The target was an archaeal cytotoxic translational repressor from a toxin-antitoxin stability system: MSYNVLIAADAREYVSVLDEKSTRIVKENLRKLADDPYPRPKSGSGDQEKVVVDGEEIYRLHIGRTHTAFYDVLEGENEVRVVEIMDIDEAHRRYD

The starting binder was a nanobody: EVQLVESGGGLVQAGGSLRLSCVASGIIKELSLLAWYRQPPGNERDWVATIMLDFTIYADSVKGRFTVSRDNAKNTLYLQMNSLEPEDTATYYCWDQDRRIWGQGTLVTVSS

This is the structural model for those sequences.
């Protein structure tokens, strides 16, 4: 089962300014969304979760201890749409 | 208005290789997200591969056999297809996420 991962322009800009190590880690984690974008409590890694942001359900992916990606899954299109990527401190300030 | 034009399709025997090109008539930004899709005869369009800068992802069915790449100086996206199988027979389309445009397609036929 494969999903295309569509990355919003702002999220692409975030990745474009990271150092080489951080870029590699983010890319590796985003590739996992193509294989399985859903949280799996028993068999998953525990880094994906469904959350409520401003009254709407969205998915969150923790990438290492420093980055967080927010994404939607459009099952009818077999697409994952990464809407934002930010550092974990910014994510806490905006969504917690 | 930007157009995408695919080329390089043709008839090839199983196990063979082809290289597809997608040339954009306008500027493709360095951060553009570009993709290859394919539509097998009588079926829906399926995602094949995506590229943004050097970030690449592939559908499971083509992983290890296909390589997507781009040449920014030529506004061109490539798909190198190796170890082709009859199941790879399809019209191949390139896609620009920002502009939401498709190319016209190039037909690849893989014979057994």
């Amino acid at each position: 089962m494969s999903y295309n991962v569509l990355i919003a322009a702002d999220a692409r800009e975030y990745v474009s300014v990271l150092d080489e190590k951080s870029t590699r880690i983010v890319k590796e984690n985003l590739r996992k969304l193509a294989d399985d974008p859903y949280p799996r409590p028993k068999s998953g890694s525990g880094d994906q979760e469904k959350v409520v942001v401003d009254g709407e359900e969205i998915y969150r992916l923790h990438i290492g201890r420093t980055h967080t990606a927010f994404y939607d899954v459009l099952e009818g299109e077999n697409e994952v749409r990464v809407v934002e990527i930010m550092d974990i401190d910014e994510a806490h300030r905006r969504y917690d | 208005e930007v157009q995408l034009v695919e080329s390089g399709g043709g008839l090839v025997q199983a196990g063979g290789s082809l290289r597809l090109s997608c040339v954009a008539s306008g500027i493709i930004k360095e951060l553009s997200l570009l993709a290859w899709y394919r539509q097998p005869p009588g079926n829906e369009r399926d995602w094949v591969a995506t590229i943004m800068l050097d970030f690449t992802i592939y559908a499971d069915s083509v992983k290890g056999r296909f390589t997507v790449s781009r040449d920014n100086a030529k506004n061109t996206l490539y798909l190198q297809m190796n170890s082709l199988e009859p199941e790879d027979t399809a019209t191949y389309y390139c896609w620009d996420q920002d502009r939401r445009i498709w190319g016209q397609g190039t037909l690849v036929t893989v014979s057994s």

The site combined a target strand, N4 to I7, with helical residues including R12, K27 and L30. The binder's CDR1 lay near R12, CDR2 and CDR3 reached both strand and helical residues, and the framework met the target's N-terminal end. Numbering is sequential along each chain and follows no antibody scheme.

All structures and binding changes here came from prediction, not measurement. Each candidate was made by substitution in the baseline, the best binder up to that point.

## Candidate 1: position 97

The first substitution was Q to Y at position 97 in CDR3, where glutamine rested against target L6. It was computed to be favorable and became the baseline. Y97 kept that contact and added a hydrogen bond to target N4, although binder Y37 lost its own bond to N4. A ring tipped with a hydroxyl probably suited this partly nonpolar, partly polar strand.

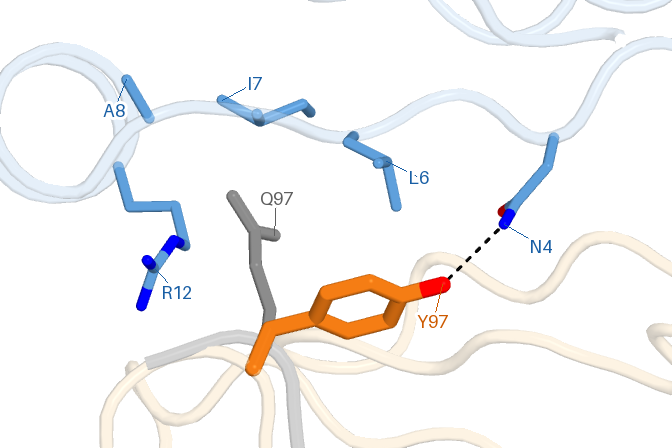
Q to Y at position 97, with the old side chain gray, the new one orange, and target residues including N4 and L6 blue. Dashes in these pictures mark polar contacts in a single prediction; the text follows the consensus of the predictions, so the two can differ.

## Candidate 2: position 57

In CDR2, I to R at position 57 replaced a side chain touching target V5 and A34. The change was computed to be strongly unfavorable. No reliable pose emerged, but a charged group plausibly fitted this nonpolar patch poorly.

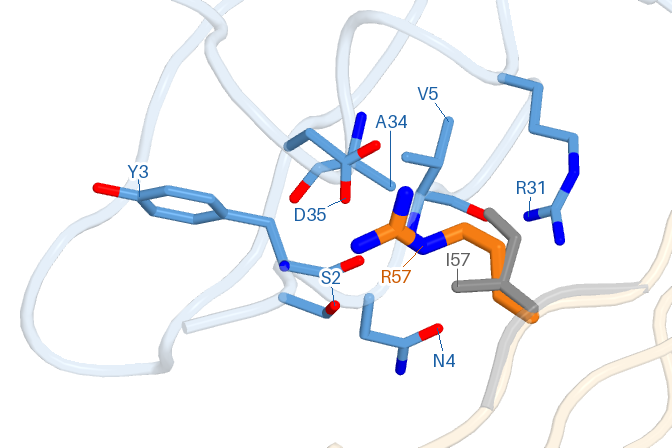
I to R at position 57, overlaid on the baseline pose near target V5 and A34.

## Candidate 3: position 31

L to D at position 31 altered a CDR1 residue that lay against target R12 and E13 and made a backbone hydrogen bond to R12. The computed effect was very unfavorable. D31 retained the R12 interactions but lost E13, perhaps because the two negative charges repelled each other.

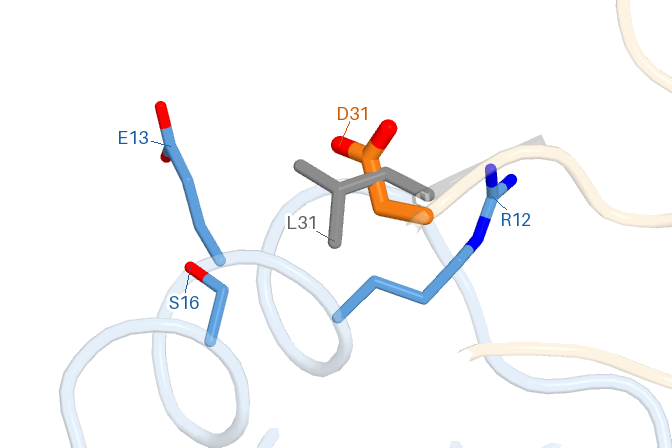
L to D at position 31, with target R12, E13 and S16.

## Candidate 4: position 50

Binder T50 hydrogen-bonded to target N4. T to W at position 50 was computed to be highly unfavorable, leaving the binder's placement uncertain. Tryptophan probably could not reproduce the bond made by threonine's small hydroxyl group, and may have crowded the strand.

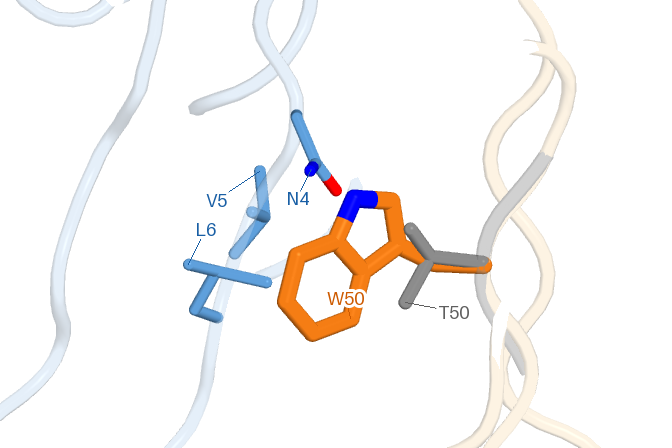
T to W at position 50, overlaid on the baseline pose beside target N4, V5 and L6.

## Candidate 5: positions 32 and 52

This candidate combined S to E at position 32 with M to F at position 52. The serine had only grazed target R12, while the methionine contacted I7 and R12. Computed to be favorable, the pair was carried forward. E32 remained peripheral, and F52 kept the methionine's contacts while reaching target V15. Broader nonpolar packing was a plausible cause, but neither substitution was tested alone.

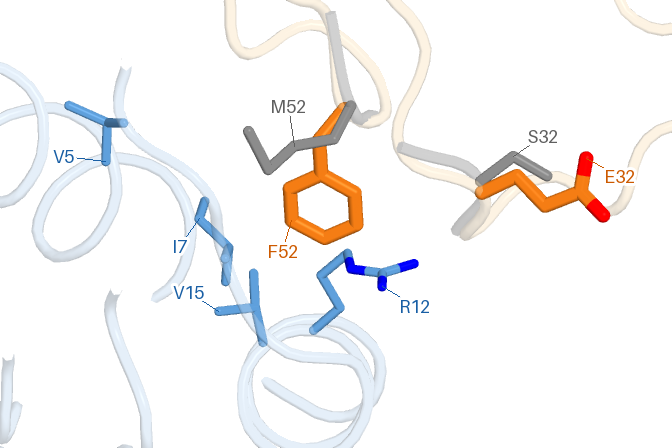
S to E at position 32 and M to F at position 52, with target I7, R12 and V15.

## Candidate 6: position 57

Next came I to F at position 57, where isoleucine now touched target V5, R31 and A34. This was computed to be favorable and joined the baseline. F57 lay against target V5, L30 and A34, while binder F55 traded target I7 and R31 for V15, T23 and V26. The larger nonpolar side chain may have filled its patch better and helped CDR2 settle.

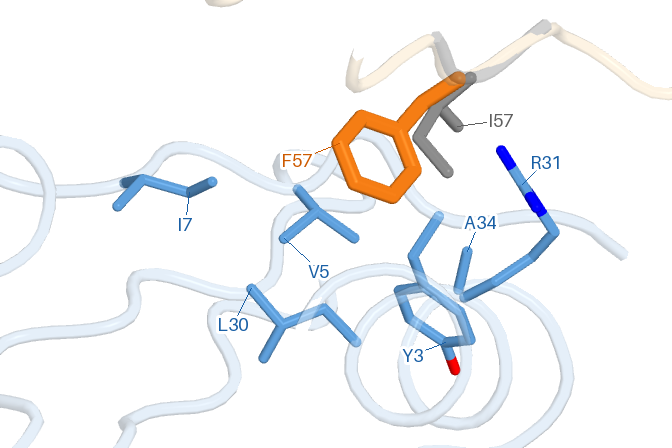
I to F at position 57, with target V5, L30 and A34.

## Candidate 7: position 55

Binder F55 sat among target V15, T23, V26, K27 and L30. F to Q at position 55 was computed to be sharply unfavorable, with no dependable pose. A polar amide was probably a poor replacement for a ring in this largely hydrophobic pocket.

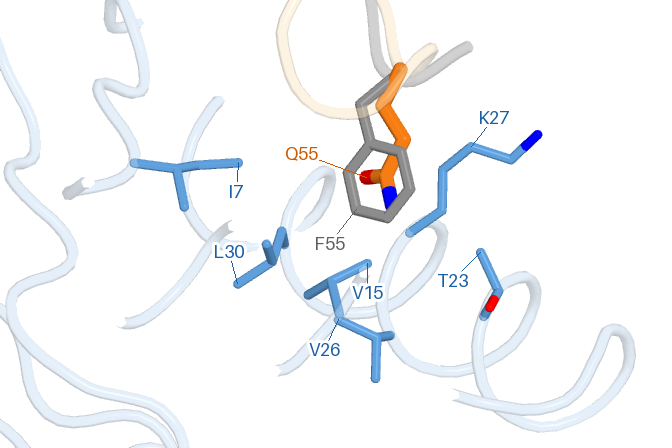
F to Q at position 55, overlaid on the baseline pose among target V15, V26 and L30.

## Candidate 8: position 50

T to G at position 50 removed the side chain that bonded to target N4. The result was computed to be strongly unfavorable. The binder could not be placed with confidence, but loss of that hydrogen bond offered a likely explanation.

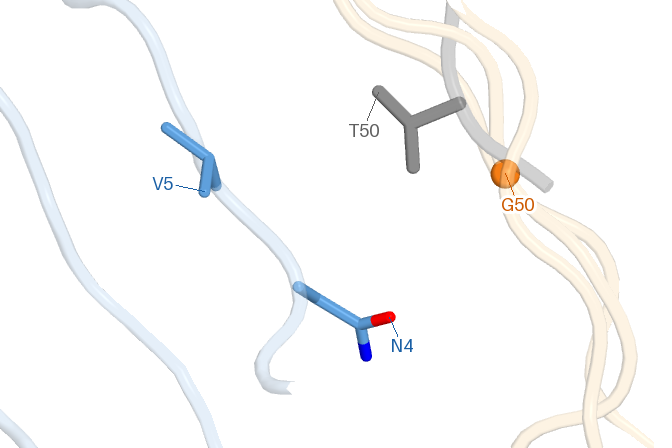
T to G at position 50, with target N4 and V5.

## Candidate 9: position 33

In CDR1, L to G at position 33 replaced a leucine resting on target L6. It was computed to be unfavorable. G33 only brushed target R12, and contacts shifted across CDR2, where D54 lost its salt bridge to target K27. Leucine may have both covered the strand and supported the neighboring loop.

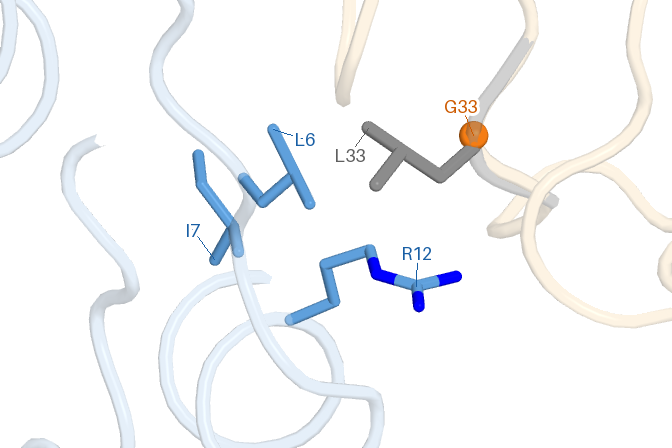
L to G at position 33, with target L6, I7 and R12.

## Candidate 10: position 55

F to Y at position 55 added a hydroxyl to the ring held by target V15, T23, V26, K27 and L30. The computed outcome was highly unfavorable. Y55 kept most of the packing and hydrogen-bonded to the T23 backbone, so the contacts did not explain so large a drop. Burying a polar group may have cost more than the bond returned.

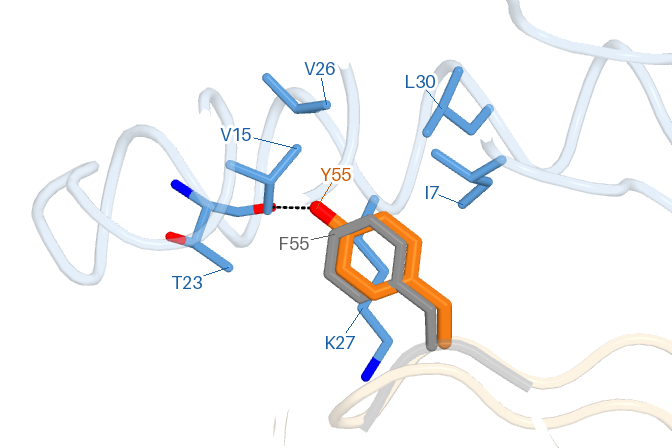
F to Y at position 55, with target V15, T23, V26 and L30.

## Candidate 11: position 97

Binder Y97 bonded to target N4 and leaned on L6. Y to I at position 97 was computed to be very unfavorable. I97 still touched L6 but lacked the N4 bond, suggesting that nonpolar contact alone was insufficient here.

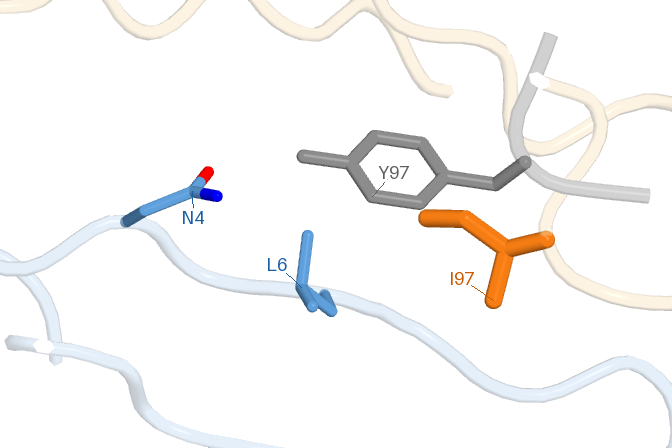
Y to I at position 97, with target N4 and L6.

## Candidate 12: positions 52 and 98

F to Y at position 52 came with D to L at position 98. The phenylalanine had contacted target I7, R12 and V15, and the aspartate had formed a salt bridge with R12. Together they were computed to be strongly unfavorable and gave no trustworthy pose. The lost charge, the added hydroxyl or both could have been responsible.

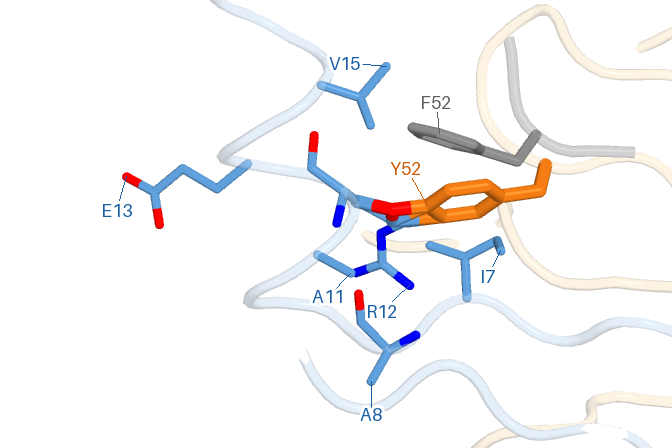
F to Y at position 52, with target I7, R12 and V15.

## Candidate 13: position 32

E to D at position 32 shortened an acidic side chain that skimmed target R12. The change was computed to be about neutral, and the baseline kept E32. D32 made the same marginal contact, so side-chain length probably mattered little.

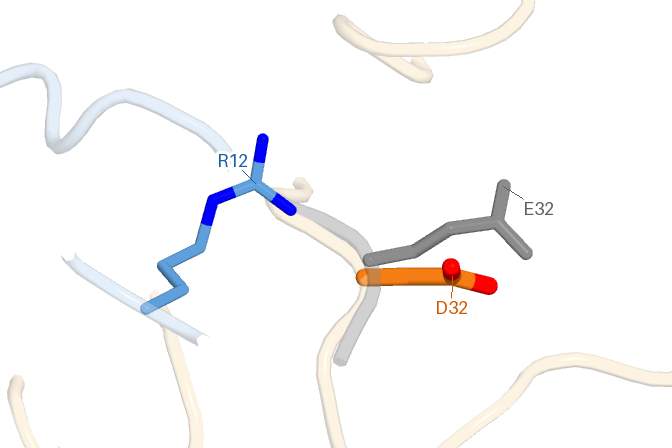
E to D at position 32, with target R12.

## Candidate 14: position 97

Y to K at position 97 replaced the tyrosine spanning target N4 and L6. Lysine was computed to be highly unfavorable, and the pose was unresolved. Although it can donate hydrogen bonds, its flexible, charged chain probably could not mimic a rigid ring holding a hydroxyl in place.

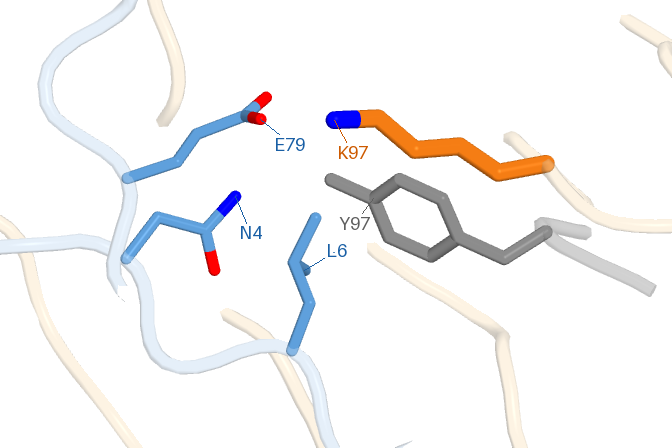
Y to K at position 97, overlaid on the baseline pose near target N4, L6 and E79.

## Candidate 15: position 98

D to L at position 98 was now tried alone, replacing the salt-bridge partner of target R12. Its computed effect was sharply unfavorable, with no reliable pose. The charge pair was probably important, and this substitution could have sufficed to explain candidate 12, leaving the effect of Y52 unknown.

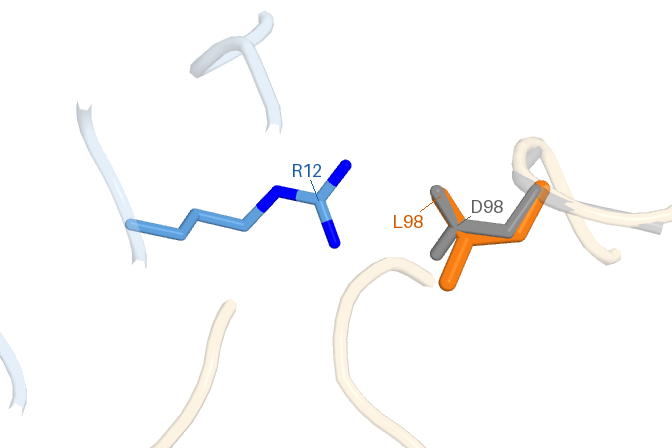
D to L at position 98, overlaid on the baseline pose beside target R12.

## Candidate 16: position 54

Binder D54 formed a salt bridge with target K27. D to W at position 54 was computed to be unfavorable. W54 made a backbone hydrogen bond to K27 and touched target T23, which binder F55 no longer reached. These contacts apparently did not repay the lost charge pairing.

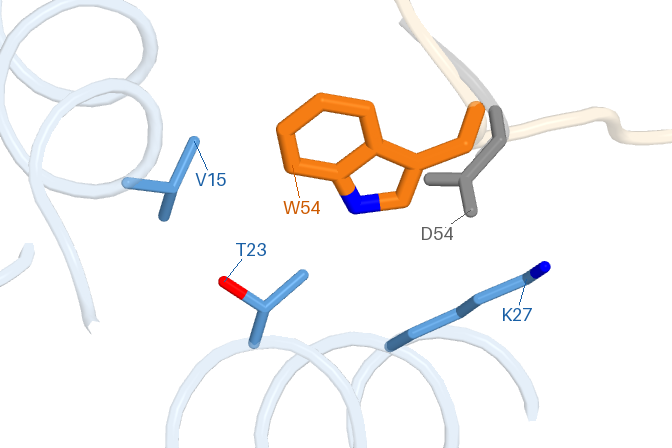
D to W at position 54, with target V15, T23 and K27.

## Candidate 17: position 31

L to F at position 31 enlarged a residue that touched target E13 and S16 and made a backbone hydrogen bond to R12. Computed binding was essentially unchanged, so L31 stayed. F31 kept the bond and the S16 contact but lost E13, suggesting that another nonpolar side chain could serve here.

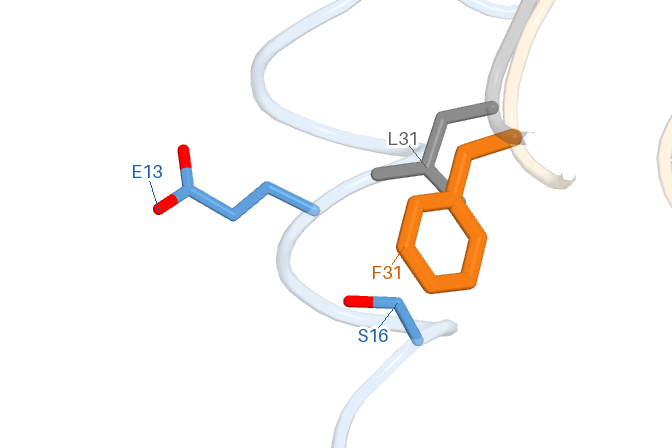
L to F at position 31, with target E13 and S16.

## What the predictions favored

The best design was candidate 6, carrying E32, F52, F57 and Y97, and it was computed to be far more favorable than the start: EVQLVESGGGLVQAGGSLRLSCVASGIIKELELLAWYRQPPGNERDWVATIFLDFTFYADSVKGRFTVSRDNAKNTLYLQMNSLEPEDTATYYCWDYDRRIWGQGTLVTVSS

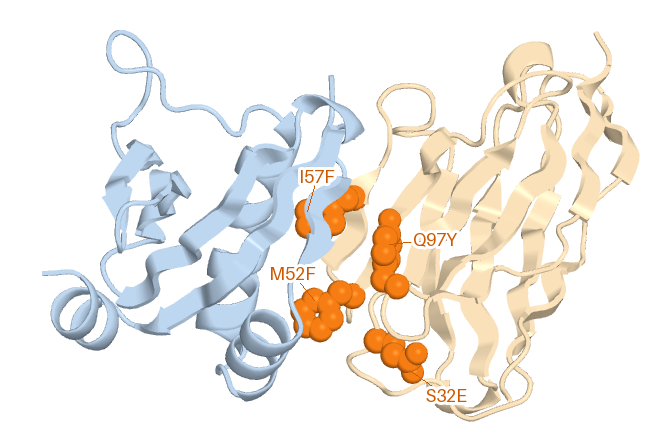
The final complex, with the target pale blue, the binder pale orange and side chains differing from the start as orange spheres.

The predictions favored a hydrophobic center in the binder's CDR2, with phenylalanines at 55 and 57 covering target V5, V15, V26, L30 and A34. Binder F52 extended this surface, although its benefit was seen only together with E32. Along the target strand, they favored binder T50 and Y97 as hydrogen-bond partners for N4, with L33 and Y97 covering L6. Acidic binder residues at 54 and 98 were preferred opposite target K27 and R12.

Binder position 31 tolerated either leucine or phenylalanine, and position 32 either acid. The choices predicted to weaken binding were added polarity at 55, even one hydroxyl; aspartate at 31; arginine at 57; isoleucine or lysine at 97; glycine at 33; glycine or tryptophan at 50; and a hydrophobic residue in place of the aspartate at 54 or 98.